Substitutions in a nanobody designed against a bacterial response regulatory domain-containing protein

Target sequence: MKLRSILLIDDNEADNFLHKLVIRDAGCTEQVVAVNGGQEALDYLRQAEEGLHSPPDLIFLDINMPGMDGWEFLEEYKKMQVARENQIVAVMLTTSPNPDDQEKAKQIPEISRYVNKPLSQLILEEIIREFFPGRC

Starting nanobody (VHH) sequence: QVQLQESGGGLVQAGGSLRLSCAASGSTFIFDIMGWYRQAPGKEREFVAAITSRGSTGYRDSVKGRFTISRDNAKNTVYLQMNSLKPEDTAVYYCAAYKLGLDDTYVYWGQGTQVTVSS

The predicted pose of the binder on its target:
Amino acid sequence: MKLRSILLIDDNEADNFLHKLVIRDAGCTEQVVAVNGGQEALDYLRQAEEGLHSPPDLIFLDINMPGMDGWEFLEEYKKMQVARENQIVAVMLTTSPNPDDQEKAKQIPEISRYVNKPLSQLILEEIIREFFPGRC
Amino acid sequence: QVQLQESGGGLVQAGGSLRLSCAASGSTFIFDIMGWYRQAPGKEREFVAAITSRGSTGYRDSVKGRFTISRDNAKNTVYLQMNSLKPEDTAVYYCAAYKLGLDDTYVYWGQGTQVTVSS
């Protein structure tokens, strides 16, 4: 059974596009939704809390975004009902591994994995196998 | 050493067509994604189109329906058929190729080819 949706949170439109292509090629979800920043992501998730659409099963979150960065997004996200009442898998993405950021991500219980951009089909399949066994 | 070489650029009147090619050399593997970016003077480089090794394609909204990306895995070559060209399509077009692994990601860029669309 496919995932309902995957949410991409990244201000870089090219990265969002490439990740949509990888995800569609894998055929593991019915929907991919991309938003261009942390505030847009919070707005989208609040709409799910209001029943306007289903919450995502899986989030890919870029760390470095203008305005509300990935860390600031997580501070607001963890307060949301949708985060507490759903088992949403969140994966952080980076273009350049930073040991301090990697160690910081390990301390955040909402983050399941920390991976490099661009997201590959091999990495995506590994995440599905680990966190969504029997799906896809 | 992997090298990407674009060809097929040039001057064309609005409404015309061009076909870009990008051949990869120095590689013993098939790239996971190949694609095209473009950069107009004074602007940031922007995504145009991409295609996976399995043939899935995607396009920037402003070119969808006018541009068609394709690839020949045996030749390690990607193509961009550009129809109904507009002056706003004028840019240097860059080929990009991605090798995506579990631990490693490699992105390779071409030198660029000029496309000029006159009104």

The target is a bacterial response regulatory domain-containing protein, of which the sequence shown may be one domain. Residues are numbered sequentially along each chain, without an antibody numbering scheme. No experimental measurements are involved; all structures and binding effects are computational predictions.

The site on the target combines a helix bearing Ala14, Phe17, Leu18, Leu21 and Asp25 with a loop bearing Pro118 and Ser120, which leads into a helix at Leu122 and Ile123. In the starting nanobody, framework residues Tyr37 and Phe47 rest on target Ala14, and Phe47 also meets target Phe17. Ile33 of CDR1 and Tyr98 of CDR3 cover target Leu18. In CDR2, Thr52, Arg54 and Ser56 gather around target Asp25, with Thr52 extending to target Leu21. CDR3 residues Leu100, Leu102 and Thr105 lie along the target's loop and the helix that follows it. This design is the first lead, and each variant is made from, and compared with, the current lead.

1. Changing arginine 54 to histidine and tyrosine 98 to valine is predicted to be very harmful. In the lead, Arg54 lies against target Asp25 and Tyr98 against target Leu18. The variant cannot be placed reliably on the target, so its contacts are unknown. Both new side chains are shorter and may fail to reach their partners, but their effects cannot be separated here.

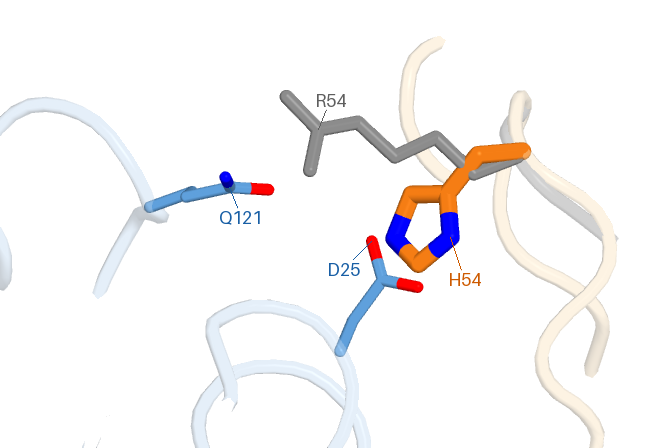
Arginine 54 to histidine, overlaid on the earlier design's pose near target Asp25 and Gln121, with the old side chain in gray, the new one in orange and target residues in blue. Dashes in these pictures mark polar contacts in a single prediction; the description keeps to bonds found in a majority of the models.

2. With tyrosine 98 to threonine as the only substitution, computed binding goes down sharply. The tyrosine ring gives target Leu18 a broad surface to lean on, whereas the threonine variant has no dependable binding geometry. A short, branched, polar side chain probably leaves this hydrophobic part of the helix uncovered.

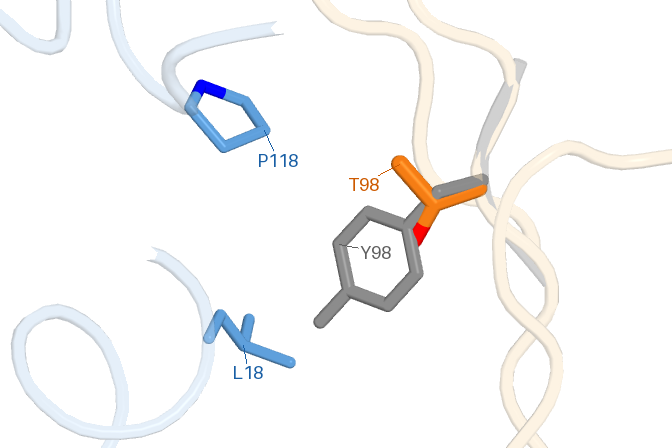
Tyrosine 98 to threonine, superimposed on the earlier design's pose, with target Leu18 and Pro118.

3. The substitution of arginine 54 to leucine is predicted to be helpful. Both side chains sit against target Asp25, and the arginine forms no modelled salt bridge there despite its opposite charge. Leucine may supply similar packing with less flexibility to lose and no charge to desolvate. This variant becomes the current lead, and Leu54 is carried forward.

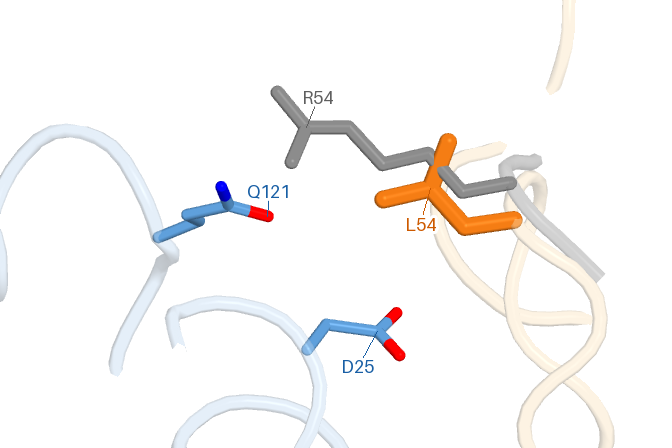
Arginine 54 to leucine, beside target Asp25 and Gln121.

4. When glycine 58 to alanine is combined with tyrosine 98 to phenylalanine, computed binding goes down. Gly58 in CDR2 only grazes target Leu21, and alanine makes fuller contact with it, while Phe98 keeps a ring on target Leu18. These contacts do not account for the decline, which could come from the added methyl group, the missing hydroxyl or both.

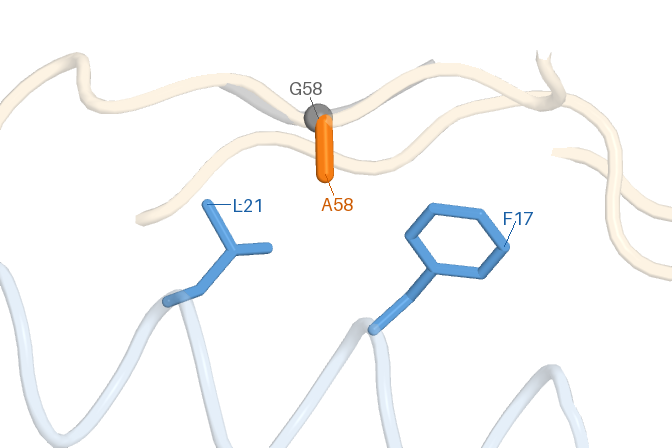
Glycine 58 to alanine, with target Phe17 and Leu21.

5. Changing leucine 54 to tyrosine is predicted to be harmful. The ring stays against target Asp25, as leucine does, and binder Tyr98 gains a contact with target Pro118. The contacts therefore offer no clear cause, although a large, rigid ring may fit less comfortably beside the aspartate. Leu54 is retained.

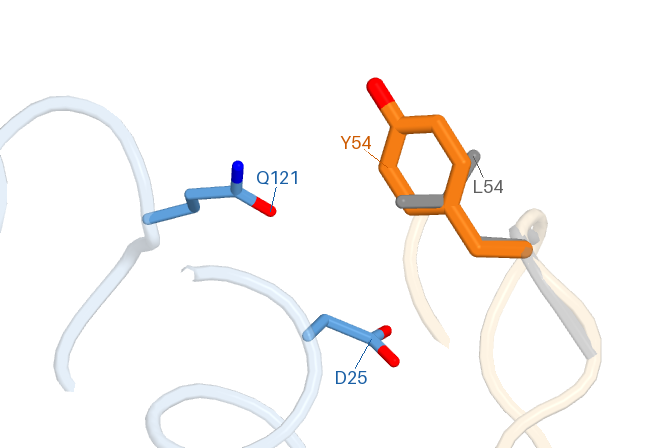
Leucine 54 to tyrosine, near target Asp25 and Gln121.

6. With threonine 52 to serine and tyrosine 59 to histidine, both in CDR2, computed binding goes up. In the current lead, Thr52 touches target Leu21 and Asp25 and hydrogen-bonds to the aspartate. Serine, which lacks threonine's methyl group, gives up the packing but keeps the hydrogen bond. His59, like the tyrosine before it, makes only marginal contact with target Phe17. Across the interface, the backbone of binder Gly101 gains a hydrogen bond to target Ser120, suggesting that the nanobody settles a little differently. Neither substitution can be credited alone, and both join Leu54 in the new lead.

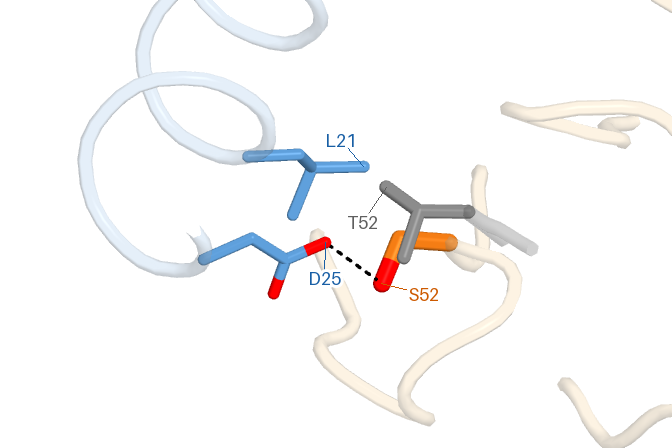
Threonine 52 to serine, with target Leu21 and Asp25.

7. The change of serine 56 to glutamate is predicted to be strongly harmful. Ser56 hydrogen-bonds to target Asp25, and no trustworthy complex is obtained once it is replaced. Charged glutamate cannot donate that bond and would bring a longer, negative side chain up to the aspartate, which plausibly explains the loss.

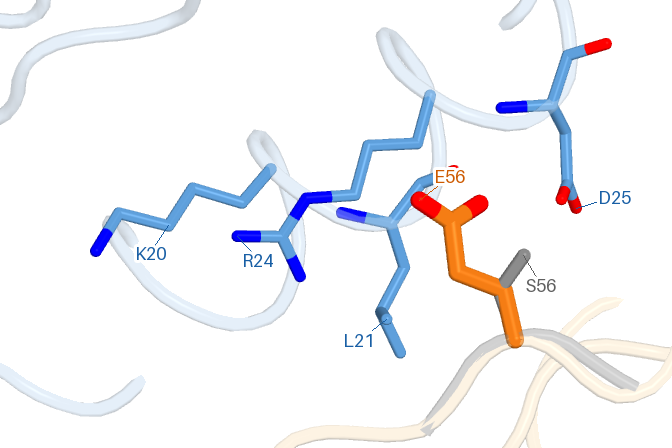
Serine 56 to glutamate, laid onto the earlier design's pose, with target Lys20, Leu21, Arg24 and Asp25.

8. On changing glycine 58 to tryptophan, computed binding goes down steeply. The glycine sits at the limit of contact with target Phe17 and Leu21, and the variant's position on the target is uncertain. There is probably too little room for an indole ring where the binder's backbone passes this close to the helix.

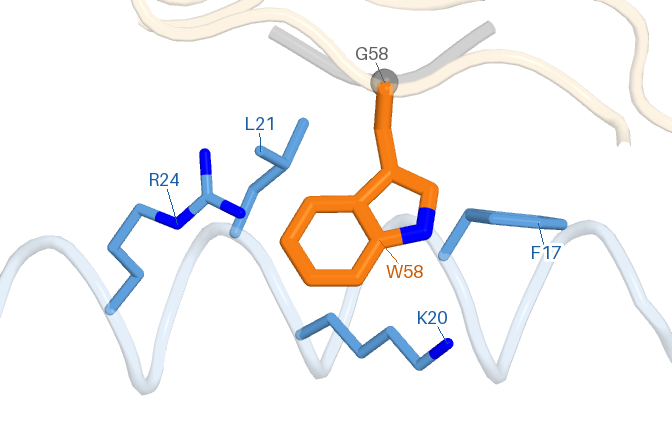
Glycine 58 to tryptophan, among target Phe17, Lys20, Leu21 and Arg24.

9. Pairing leucine 54 to arginine with serine 56 to valine is predicted to do substantial harm. In the lead, both positions engage target Asp25, Leu54 by packing and Ser56 by a hydrogen bond. The variant yields no reliable pose. Arginine reverses the favorable substitution of variant 3, and valine has no hydroxyl to offer the carboxylate, so both may contribute.

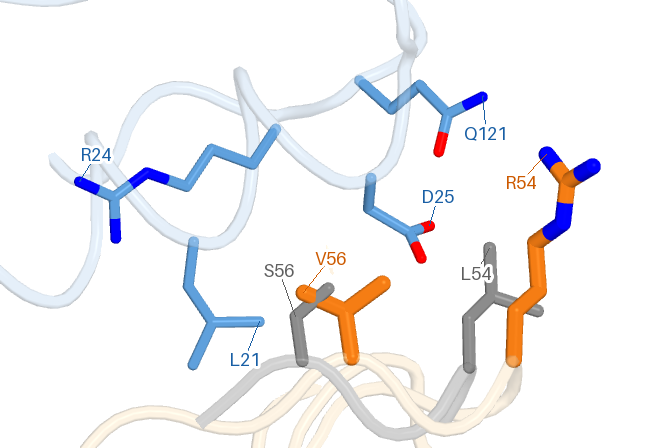
Serine 56 to valine and leucine 54 to arginine, with target Leu21, Arg24, Asp25 and Gln121.

10. Substituting tyrosine 98 to leucine sends computed binding far down. The ring that covers target Leu18 is removed, and the modelled complex is too uncertain to show whether leucine takes its place. Together with the threonine result, this suggests that hydrophobicity is not enough and that the reach or flat shape of the ring matters.

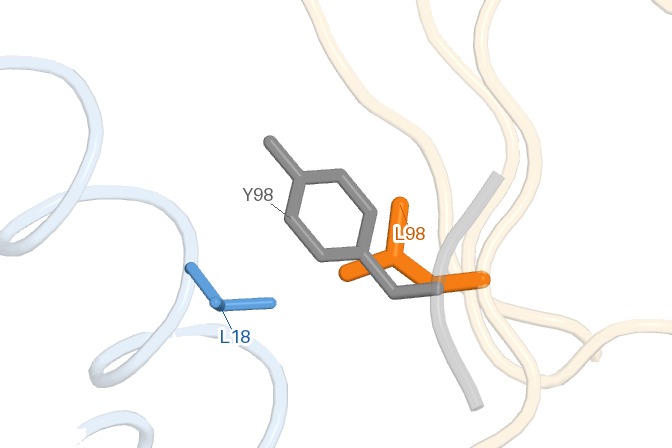
Tyrosine 98 to leucine, next to target Leu18.

11. In CDR3, threonine 105 to phenylalanine is predicted to be harmful. Both residues rest on target Pro118, so no lost contact explains the result. Aromatic rings often pack well on proline, but this position may be better served by a small polar side chain.

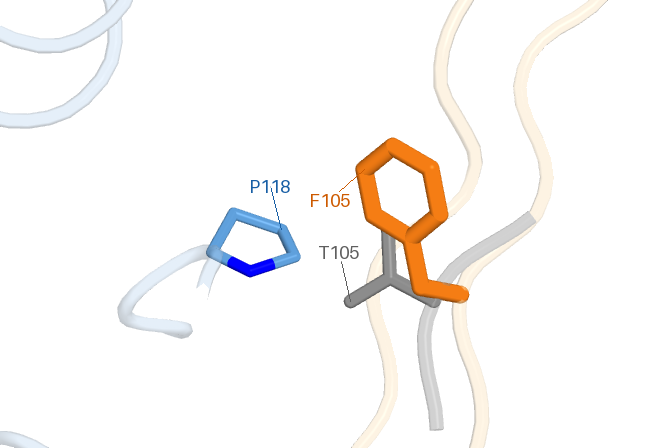
Threonine 105 to phenylalanine, beside target Pro118.

12. With isoleucine 51 to leucine in CDR2, computed binding goes down by a wide margin. Either residue merely brushes target Leu21, leaving the size of the effect unexplained by direct contact. This side chain usually points into the nanobody's own core, so moving its branch point may disturb the support for neighboring Ser52 and the rest of CDR2.

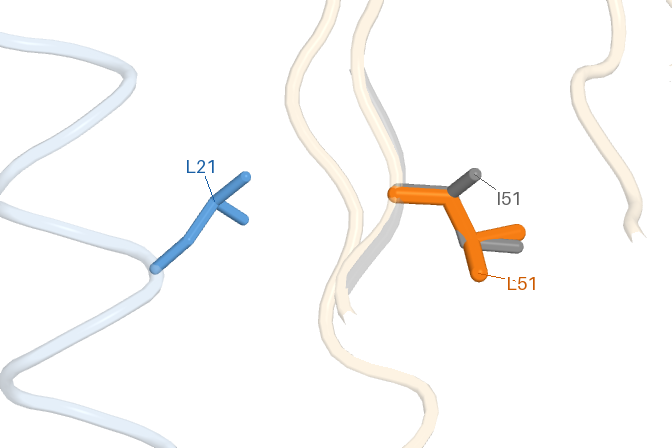
Isoleucine 51 to leucine, with target Leu21.

13. The combination of isoleucine 33 to leucine and serine 56 to aspartate is predicted to be severely harmful. Ile33 in the current lead nestles against target Leu18 and Leu21, while Ser56 bonds to target Asp25. The variant has no well-defined placement. Like glutamate in variant 7, aspartate would set one acid against another. That could be sufficient, and the effect of Leu33 itself remains unknown.

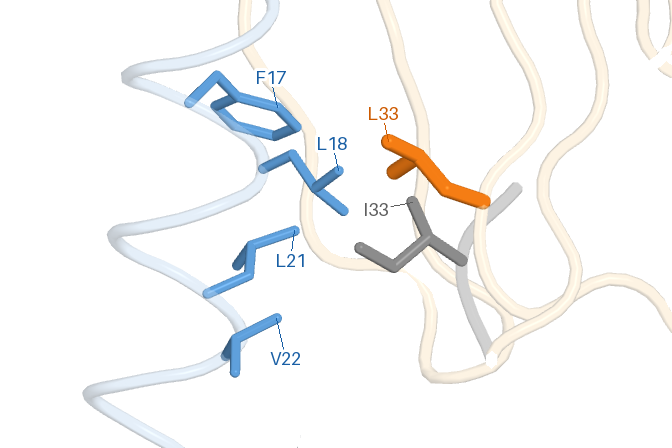
Isoleucine 33 to leucine, with target Phe17, Leu18, Leu21 and Val22.

14. When tyrosine 98 to phenylalanine is made alone, computed binding goes down. The ring still lies on target Leu18, and the loss is smaller than with threonine or leucine. The ring thus appears to do much of the work, with some further benefit from the hydroxyl, although no modelled hydrogen bond to the target explains that benefit. This substitution could also account for the decline in variant 4, leaving the effect of Ala58 unresolved.

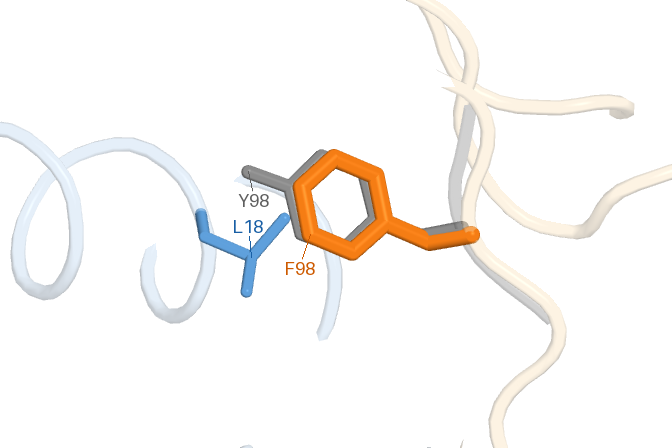
Tyrosine 98 to phenylalanine, beside target Leu18.

15. Together, leucine 54 to glutamate and leucine 100 to glycine are predicted to be highly harmful. The lead has Leu54 against target Asp25 and Leu100 across target Pro118 and Ser120, but contacts cannot be assigned with confidence in the variant. Glutamate may be repelled by the aspartate, while glycine removes a packing side chain and may loosen CDR3. Either effect could dominate.

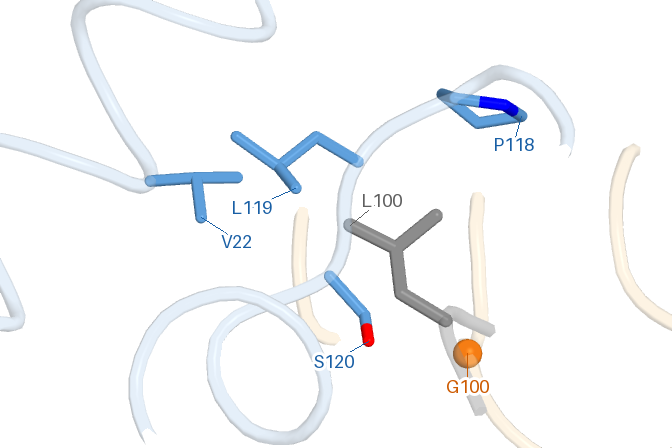
Leucine 100 to glycine, overlaid on the earlier design's pose, with target Val22, Pro118, Leu119 and Ser120.

16. With leucine 100 to isoleucine and glycine 101 to threonine, computed binding goes down greatly. Ile100 keeps the contact with target Ser120 but loses target Pro118. Thr101 scarcely reaches target Ser120, and the backbone hydrogen bond made by glycine is gone. Binder Leu102 also leaves target Ile123, and a new contact between framework Arg60 and target Glu13 does not compensate. The pattern suggests that this stretch of CDR3 fits poorly with one or both of the new β-branched residues, which restrict backbone shape.

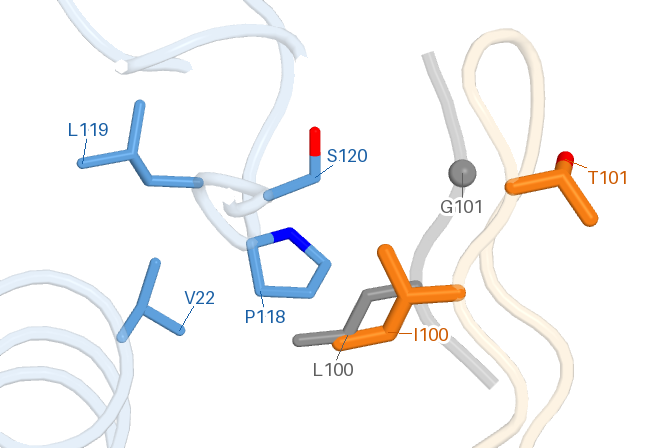
Leucine 100 to isoleucine and glycine 101 to threonine, with target Val22, Pro118, Leu119 and Ser120.

17. Changing threonine 105 to asparagine is predicted to be helpful. Asparagine preserves the packing on target Pro118 and adds a hydrogen bond to that residue's backbone. Its amide probably reaches the carbonyl more readily than the shorter threonine does, whereas the phenylalanine side chain of variant 11 has no donor at all. This variant becomes the current lead.

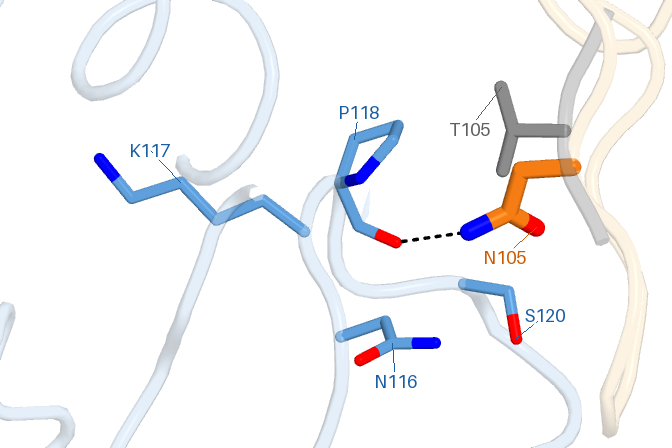
Threonine 105 to asparagine, with target Asn116, Lys117, Pro118 and Ser120.

The best design overall is variant 17, whose computed binding is far above that of the start. It carries arginine 54 to leucine, threonine 52 to serine, tyrosine 59 to histidine and threonine 105 to asparagine. Its interface is predicted with confidence and includes a salt bridge between the binder's unchanged Arg60 and target Glu13.

Final nanobody sequence: QVQLQESGGGLVQAGGSLRLSCAASGSTFIFDIMGWYRQAPGKEREFVAAISSLGSTGHRDSVKGRFTISRDNAKNTVYLQMNSLKPEDTAVYYCAAYKLGLDDNYVYWGQGTQVTVSS

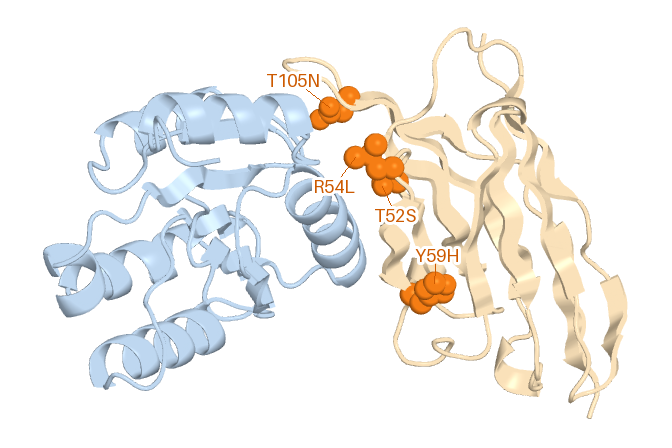
The whole final complex, with the target in pale blue, the nanobody in pale orange and the side chains that differ from the start as orange spheres.

On the target's hydrophobic helix face, the predictions favor an aromatic ring at binder position 98, preferably tyrosine, over target Leu18. Binder Ile33, Tyr37 and Phe47 complete the nonpolar cover, and Arg60 supplies a positive charge for target Glu13, although none of these is varied alone. Around target Asp25, the favored arrangement has small, neutral hydrogen-bond donors at binder positions 52 and 56, with leucine preferred to arginine or tyrosine at 54. The predicted benefit of Ser52 is seen only together with His59. Along the target's loop and the following helix, the predictions favor leucines at binder positions 100 and 102, a glycine between them whose backbone can bond to target Ser120, and asparagine at 105 to reach the backbone of target Pro118.

The predictions argue against acidic side chains facing target Asp25, most clearly at binder position 56, and against large rings at 54, 58 or 105. They also favor keeping the ring at 98, the Leu100 and Gly101 pair, and Ile51, where even a conservative substitution with almost no target contact sharply lowers computed binding.